# Mutations in a minibinder against a STAS/SEC14 domain-containing protein

A glutamate stood out at the binding site of this STAS/SEC14 domain-containing protein from Hymenobacteraceae, placing a negative charge on a helix beside hydrophobic side chains and an exposed strand. All structures and binding effects described here were computational predictions, not measurements.

Target sequence: MERNELKKVNGDLFFEAQRKGANSYIFANWIGIQSLEAIMLGANLVLSMLRKEPCMAILNSNKELIGPWDEGALYLGNKWVMEANALGVIHFAHVLAPGVYGQRSFEKFFRLAQPYLQIEVFETDAEAEAWLLS

Starting binder, 89 residues: VKITIKEYDSGKVILAKELDKDEAAEEIYDEVKAYADENGLEFEILMAVNKDTGKIVLSVFDPKTNKQILNVIVEGAKAEDLDLPALAN

The two are predicted to dock like this:
Amino acid sequence: MERNELKKVNGDLFFEAQRKGANSYIFANWIGIQSLEAIMLGANLVLSMLRKEPCMAILNSNKELIGPWDEGALYLGNKWVMEANALGVIHFAHVLAPGVYGQRSFEKFFRLAQPYLQIEVFETDAEAEAWLLS
Amino acid sequence: VKITIKEYDSGKVILAKELDKDEAAEEIYDEVKAYADENGLEFEILMAVNKDTGKIVLSVFDPKTNKQILNVIVEGAKAEDLDLPALAN
Repeated sequence: MERNELKKVNGDLFFEAQRKGANSYIFANWIGIQSLEAIMLGANLVLSMLRKEPCMAILNSNKELIGPWDEGALYLGNKWVMEANALGVIHFAHVLAPGVYGQRSFEKFFRLAQPYLQIEVFETDAEAEAWLLS
Repeated sequence: VKITIKEYDSGKVILAKELDKDEAAEEIYDEVKAYADENGLEFEILMAVNKDTGKIVLSVFDPKTNKQILNVIVEGAKAEDLDLPALAN
């Protein structure tokens, strides 16, 4: 069961990715304020996991995300999503950030990513998981 | 503790060295700073930890361009054994 953490050098966790449900999905959890480089690193970590062992689904949780991530949304939607889909990702369950700015950043990603992935939006990790396991 | 410092784009090994775990963070910072200074770059460091294997990779990037510059592979240490404040300076 592969689990990876990304931290700032001060020890603050800002991203984690873990295979769950016997590799039925990758749980990707974004914590706090996210710079573009943090998003690029986390997204590329998920791609490296997919290259090691394919997985059809991602649970992408912004429940602990703070603030906007507009540049990251454009990077994910213009570059990352096509590679993730080429590596076998089909289902993308997104758990909304609590703040409006993070939700608006997601809308930018969503519009770009829609052609490549089946994307559904949820308020909780539990609801998202239920959808991925159905 | 074994550290391996590689250029991100080329994969060229800049340094491969065994150190006491108490000295690893300072040596990493000094080498990364020397590399950045020689190339006219600023840098920030993010840490990747594989919780299954304990493998640590420090991703060094230029905050002005968001490009990765170096990877530092750390073997034989835990994240808590590194002096992270030294790496932030």

That glutamate was target Glu37. Alongside it, strand 3 of the binder and the following loop paired with the target's N-terminal strand through backbone hydrogen bonds to Arg3, Glu5 and Lys7. Every mutation was in the binder, and each mutant was compared with the parent sequence, the best design at that point.

## The hydrophobic patch and its flanks

The first mutant combined p.Ser59Leu and p.Phe61Thr in strand 4, where serine had rested against target Leu41 and phenylalanine against target Glu37. For this variant, predicted binding deteriorated sharply. No reliable complex emerged. Leucine may have crowded a space suited to serine, or threonine may have covered too little of the helix.

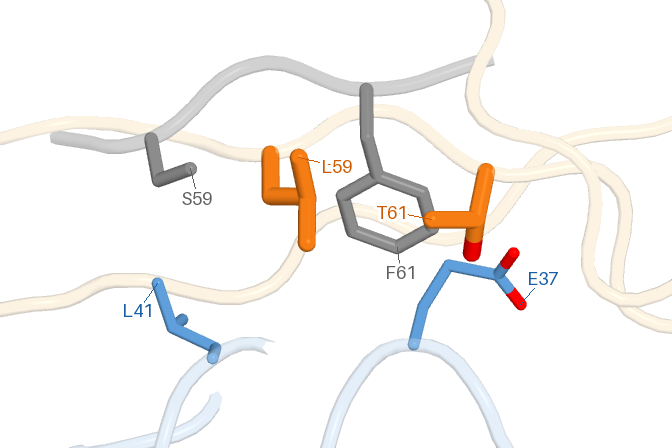
Binder p.Ser59Leu and p.Phe61Thr near target Glu37 and Leu41, with old side chains gray, new ones orange and target residues blue. These views use one predicted model apiece and draw its polar contacts as dashes; only those that persist from model to model count as bonds in the text.

The mutations p.Leu46Ile, p.Lys51Glu and p.Phe61Tyr came next. Leu46 had packed against target Phe14 and Leu41, and Phe61 against Glu37; Lys51 had shared a backbone hydrogen bond with target Arg3 and lain along Arg3 and Glu5. With these included, the binder was predicted to fall far short of the parent sequence. Its position was uncertain, though a new carboxylate near target Glu5 suggested repulsion as one cause.

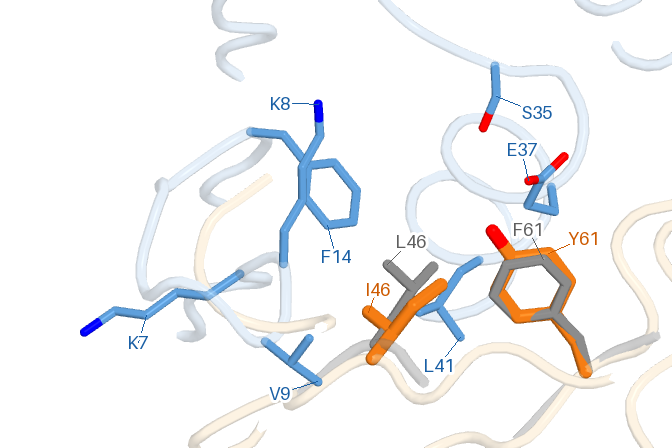
Binder p.Leu46Ile and p.Phe61Tyr, laid onto the parent's pose, near target Phe14, Glu37 and Leu41.

In another mutant, p.Leu46Phe accompanied p.Ala48Met and p.Leu87Ile. Leu46 had occupied the hydrophobic patch, whereas Ala48 had only grazed target Glu5 and Leu6, and Leu87 target Val9. Introducing the three greatly lowered predicted binding. The complex was unresolved, perhaps because larger side chains on the same face of strand 3 held it away from the target.

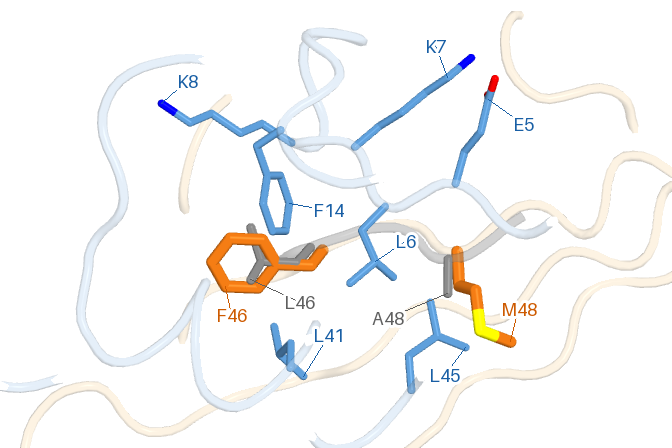
Binder p.Leu46Phe and p.Ala48Met near target Leu6, Phe14 and Leu41.

The combination of p.Lys51Asn, p.Asn66Tyr and p.Ala88Phe altered the lysine paired with target Arg3, a strand 5 residue touching target Leu36, and a loop residue skimming target Val9. Binding of this variant probably deteriorated severely. Without a dependable model, the loss of lysine's long side chain could not be separated from the added aromatic bulk.

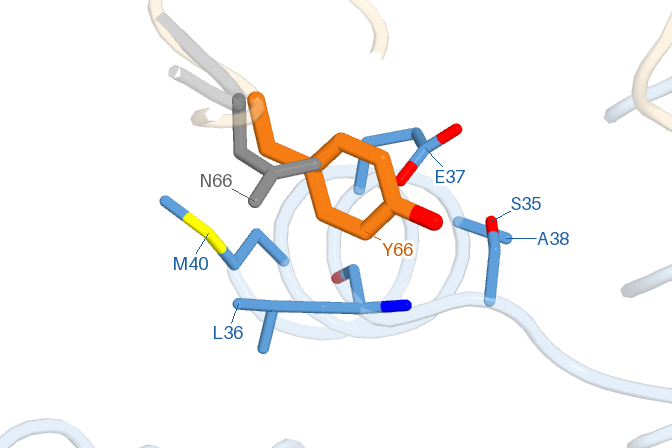
Binder p.Asn66Tyr, laid onto the parent's pose, near target Leu36, Glu37 and Met40.

In the C-terminal loop, p.Leu84His and p.Ala88Asp replaced a leucine that had packed against target Val9 and an alanine that had brushed it. As long as both were present, the binder was expected to trail the parent sequence by a wide margin. No clear binding mode remained. Polar groups may have been poor neighbours for the nonpolar valine.

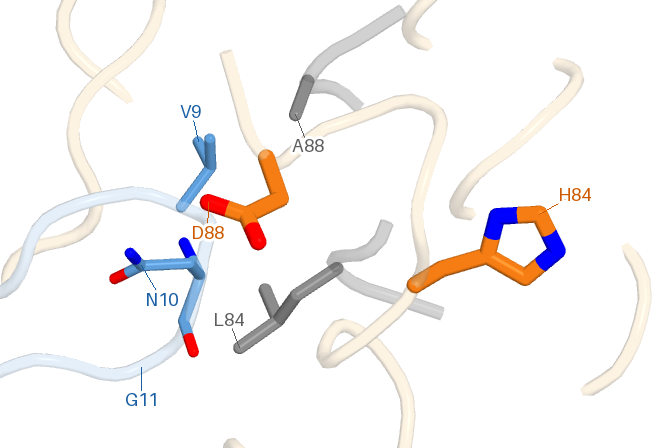
Binder p.Leu84His and p.Ala88Asp, laid onto the parent's pose, near target Val9, Asn10 and Gly11.

## The paired strand

Within strand 3, p.Leu46Met and p.Val49Met changed the leucine against target Phe14 and Leu41 and the valine whose backbone bonded to target Glu5. Introducing the methionines cut computed binding substantially, and the binder could not be placed reliably. Methionine is hydrophobic but more flexible than either residue, and it favors strands less than valine does, which may have loosened the pairing.

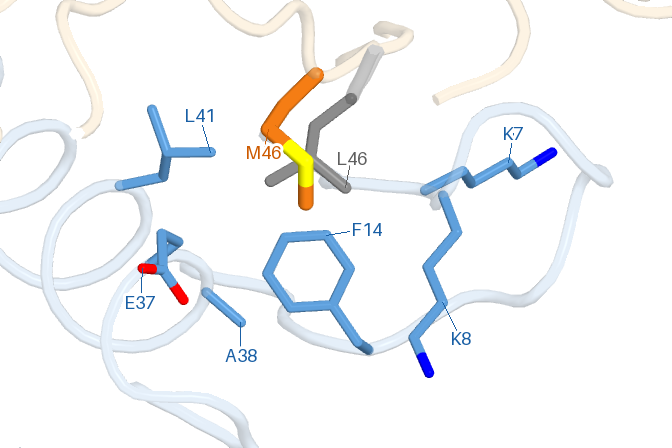
Binder p.Leu46Met near target Phe14, Ala38 and Leu41.

The p.Leu46Phe mutation in the hydrophobic patch was then paired with p.Ala88Gly, at the fringe of target Val9. For this variant, modelled binding dropped steeply and no credible pose was found. Its recurrence in a second poor mutant made the phenylalanine suspect, although glycine could also have slackened the loop.

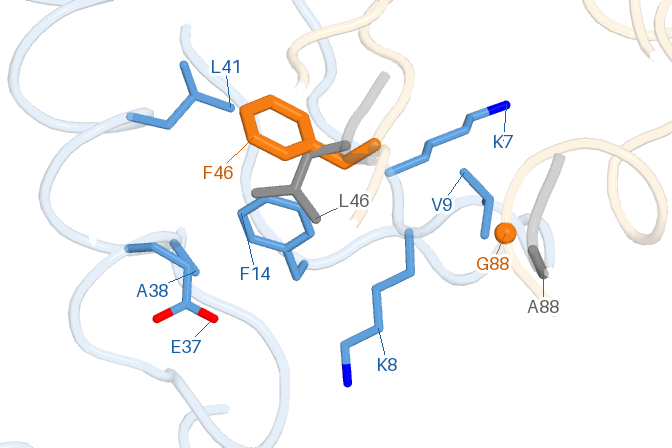
Binder p.Leu46Phe and p.Ala88Gly, laid onto the parent's pose, near target Val9, Phe14 and Leu41.

The mutations p.Asn50Gln and p.Ala88Tyr affected residues with only glancing contacts, Asn50 with target Arg3 and Asn4, and Ala88 with target Val9. With both included, the binder was predicted to do far worse than the parent sequence. It had no well-defined pose, and the sparse original contacts did not explain the loss.

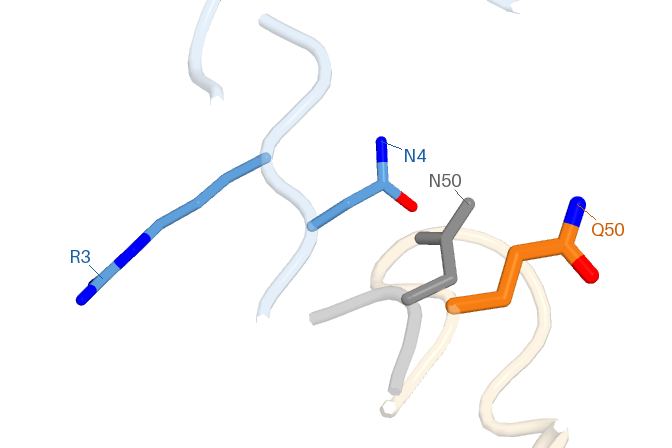
Binder p.Asn50Gln, laid onto the parent's pose, near target Arg3 and Asn4.

Adjacent residues changed in p.Leu46Ile and p.Met47Ile. Leu46 had faced the hydrophobic patch, while Met47 had bonded to the backbone of target Lys7 and packed against that residue. Introducing the isoleucines lowered predicted binding drastically, leaving the interface undetermined. Isoleucine generally suits strands, so its shorter reach and branching near the backbone were likelier problems than strand preference.

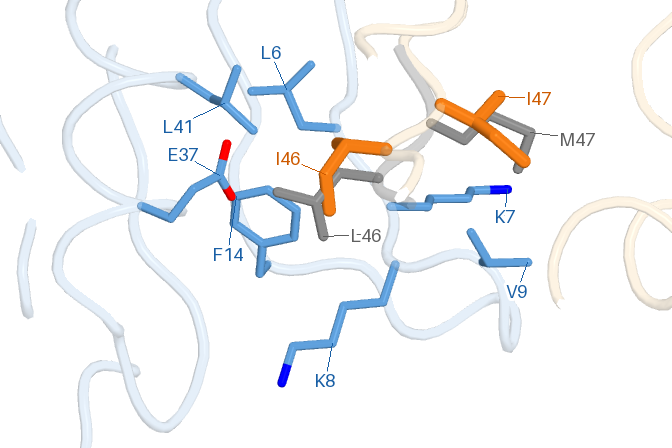
Binder p.Leu46Ile and p.Met47Ile near target Lys7, Phe14 and Leu41.

## The helix around target Glu37

One mutant joined p.Leu41Tyr, at a binder loop position with no stable target contact, to p.Asn66His, where asparagine had touched target Leu36. For this variant, predicted binding improved greatly, and it became the parent sequence. His66 kept the Leu36 contact, and it also packed against and hydrogen-bonded to target Glu37. An imidazole offers both a flat surface and a hydrogen-bond donor, which plausibly suited these neighbours. Binder Tyr41 stayed clear of the target, but an indirect contribution could not be excluded.

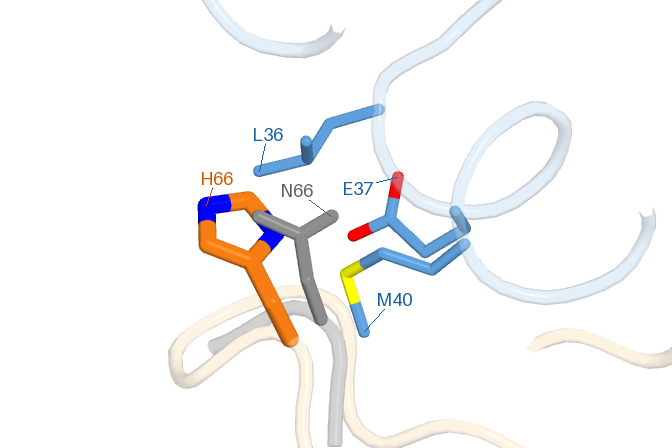
Binder p.Asn66His near target Leu36, Glu37 and Met40.

On that background came p.Glu44Lys and p.Pro85Ser. Neither original residue had a persistent target contact in the parent sequence, although Glu44 had lain near the like charge of target Glu37 in the starting design. With the pair included, the binder was predicted to outbind the parent sequence, and both were carried forward. Lys44 formed a salt bridge with target Glu37 and a hydrogen bond with target Ser35. Ser85 gained no lasting contact, and binder Leu84 lost its packing against target Val9. Charge complementarity was the likeliest source of the gain, though the lysine was not tested alone.

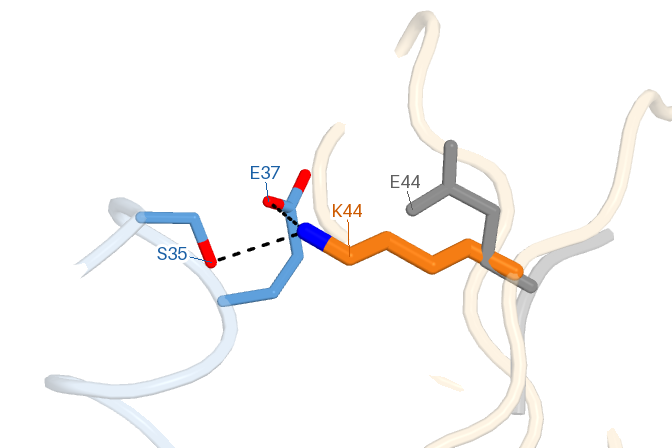
Binder p.Glu44Lys near target Ser35 and Glu37.

## Strand 3 and the surrounding framework

The set p.Met47Tyr, p.Asn50Ile and p.Ala88Lys replaced the methionine paired with target Lys7 and residues lightly touching target Arg3, Asn4 and Val9. Introducing it reduced expected binding heavily, and no trustworthy complex resulted. A rigid ring may have followed Lys7 less well than methionine, or isoleucine may have suited its polar surroundings poorly.

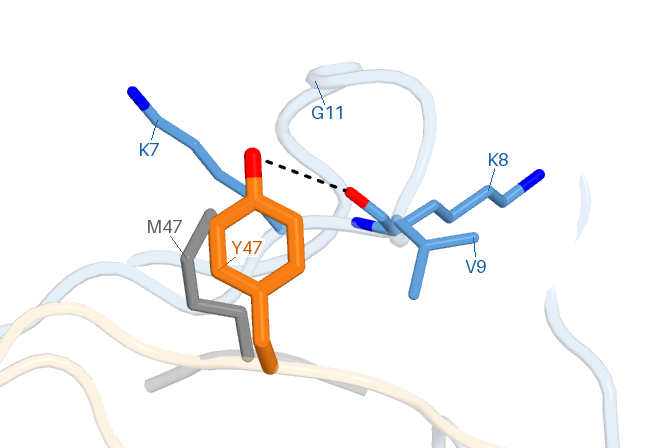
Binder p.Met47Tyr near target Lys7, Lys8 and Val9.

Next, p.Leu46Phe was combined with p.Asn50Asp and p.Pro63Phe. Leu46 now packed against target Phe14, Glu37, Ala38 and Leu41; Asn50 grazed target Arg3 and Asn4, and Pro63 grazed Glu37. Binding of this variant probably deteriorated markedly, and its pose was unsettled. The result again fitted a space poorly shaped for phenylalanine at position 46, though losing proline may also have disturbed a loop.

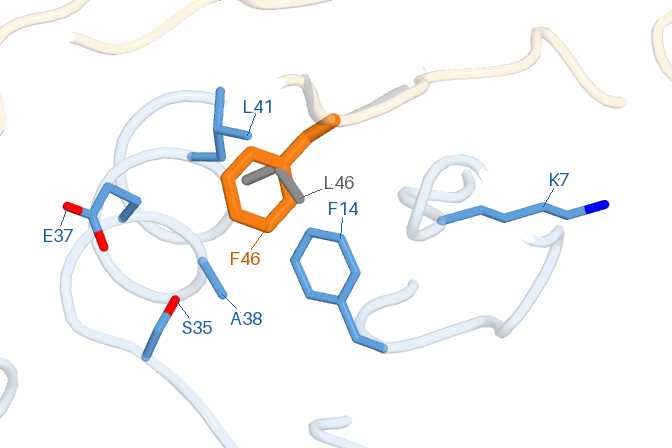
Binder p.Leu46Phe near target Phe14, Glu37, Ala38 and Leu41.

The mutations p.Leu46Lys and p.Leu84Ile changed that same enclosed leucine and one now only skimming target Val9. As long as they were included, the binder was computed to lag far behind the parent sequence. No convincing arrangement was found. Despite nearby Glu37, burying a charge against target Phe14 and Leu41 would probably have been costly.

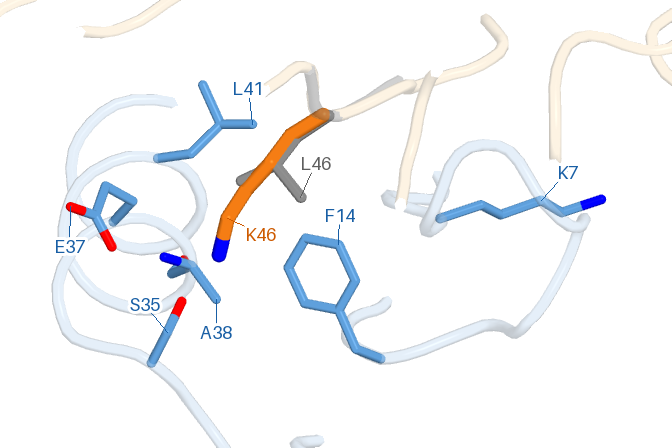
Binder p.Leu46Lys, laid onto the parent's pose, near target Phe14, Glu37 and Leu41.

With p.Met47Arg and p.Ser59Asn, the residues lying against target Lys7 and Leu41, respectively, were replaced. Introducing them lowered predicted binding sharply and left the binder's placement in doubt. Arginine may have been repelled by target Lys7 and Lys8, while asparagine, like leucine earlier, may have been too large for position 59.

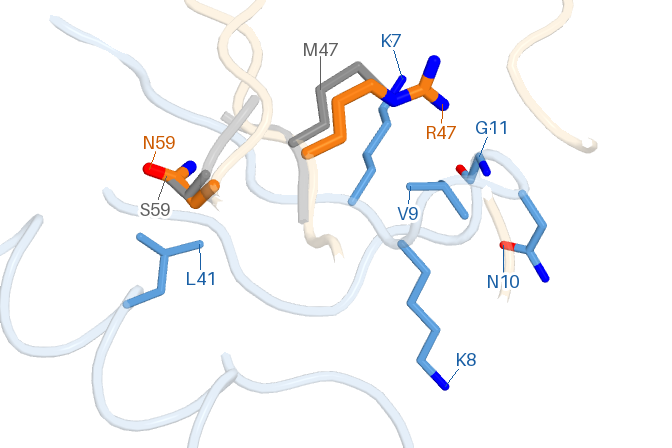
Binder p.Met47Arg and p.Ser59Asn near target Lys7, Lys8 and Leu41.

Another mutant carried p.Val49Tyr, p.His66Arg and p.Leu84Met. Val49 had paired with target Glu5, His66 had engaged target Leu36 and Glu37, and Leu84 had brushed target Val9. For this variant, modelled binding fell a long way, with no dependable pose. Arginine could in principle pair with glutamate, but it may have lacked histidine's compact fit, or tyrosine may have disrupted strand 3.

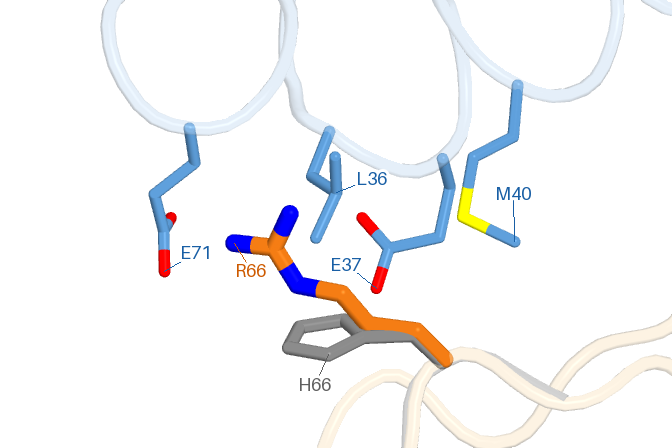
Binder p.His66Arg, laid onto the parent's pose, near target Leu36, Glu37 and Met40.

The pair p.Leu46Met and p.Asn50Asp revisited the leucine in the hydrophobic patch and the asparagine beside target Arg3 and Asn4. With both included, the binder was expected to underperform the parent sequence badly. The interface could not be modelled with confidence. Methionine may have filled the patch less snugly, but each mutation had already appeared in a poor mutant and neither could be singled out.

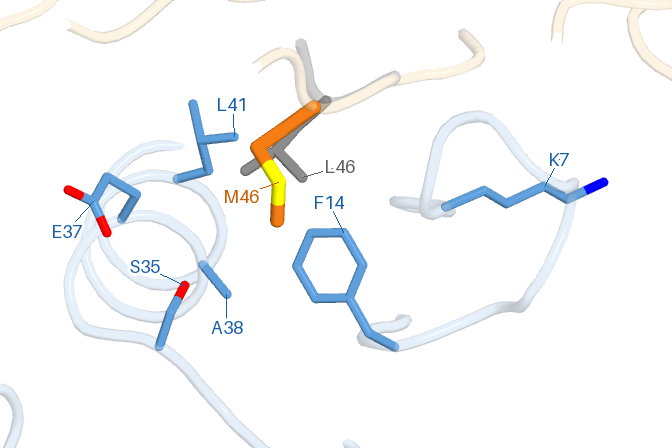
Binder p.Leu46Met near target Phe14, Ala38 and Leu41.

The mutations p.Ala16Val in strand 2 and p.Asn71Glu and p.Val74Ile in strand 5 altered residues with no sustained target contact. Introducing them raised predicted binding, and all three were kept. The new side chains also stayed off the target, so their contacts did not explain the gain. Valine and glutamate favor strands more than the residues they replaced, and isoleucine adds packing volume, so a steadier binder fold was one possibility.

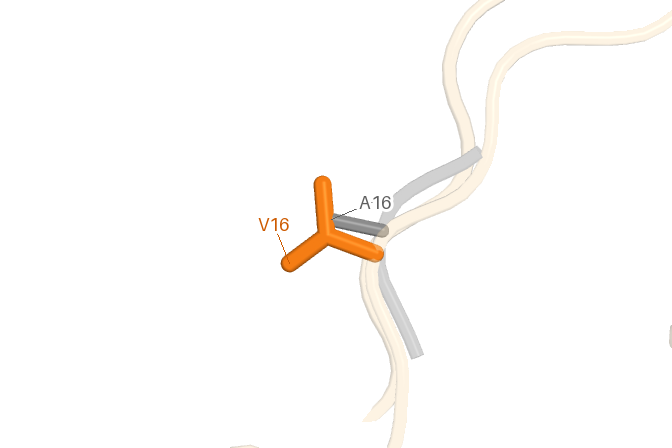
Binder p.Ala16Val, with no target residue close enough to be drawn.

## The assembled interface

The best design contained p.Ala16Val, p.Leu41Tyr, p.Glu44Lys, p.Asn66His, p.Asn71Glu, p.Val74Ile and p.Pro85Ser. It was predicted to bind far better than the starting design, through a confidently modelled interface.

Final sequence: VKITIKEYDSGKVILVKELDKDEAAEEIYDEVKAYADENGYEFKILMAVNKDTGKIVLSVFDPKTHKQILEVIIEGAKAEDLDLSALAN

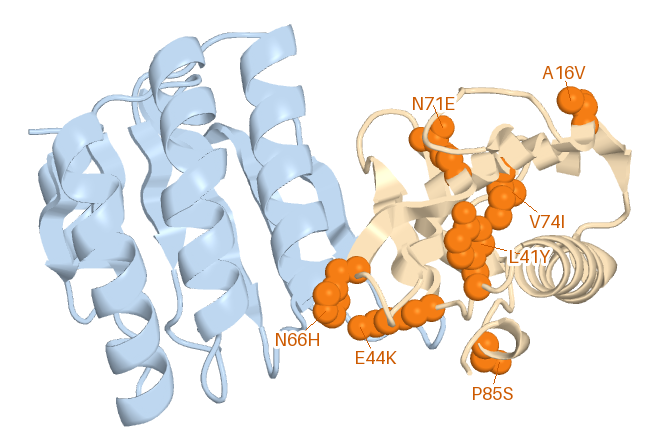
The final complex, with the target pale blue, the binder pale orange and side chains differing from the start shown as orange spheres.

The predictions favored a binder strand paired with the target's N-terminal strand, with the backbones of Met47, Val49 and Lys51 bonded to target Lys7, Glu5 and Arg3. In the final model, binder Asp52 also bonded to the Arg3 backbone, Asn50 hydrogen-bonded to target Asn4, and Lys51 formed a salt bridge with target Glu5.

Beside that strand, they favored leucine at binder position 46 against target Phe14, Ala38 and Leu41, supported by small Ser59 and aromatic Phe61. Nonpolar binder Ile45 and Leu87 covered target Val9. Target Glu37 was best served by a positive side chain at binder position 44 and a compact hydrogen-bonding ring at position 66.

The predictions argued against an acidic residue near target Glu37 or Glu5, extra bulk at binder positions 48, 49 and 59, and replacement of Leu46 or Met47, even by other hydrophobic residues. Every mutant that changed Asn50, Leu84 or Ala88 also fared poorly, so light contact did not guarantee tolerance. Because mutations were always tested in combination, these preferences remained inferences about individual positions.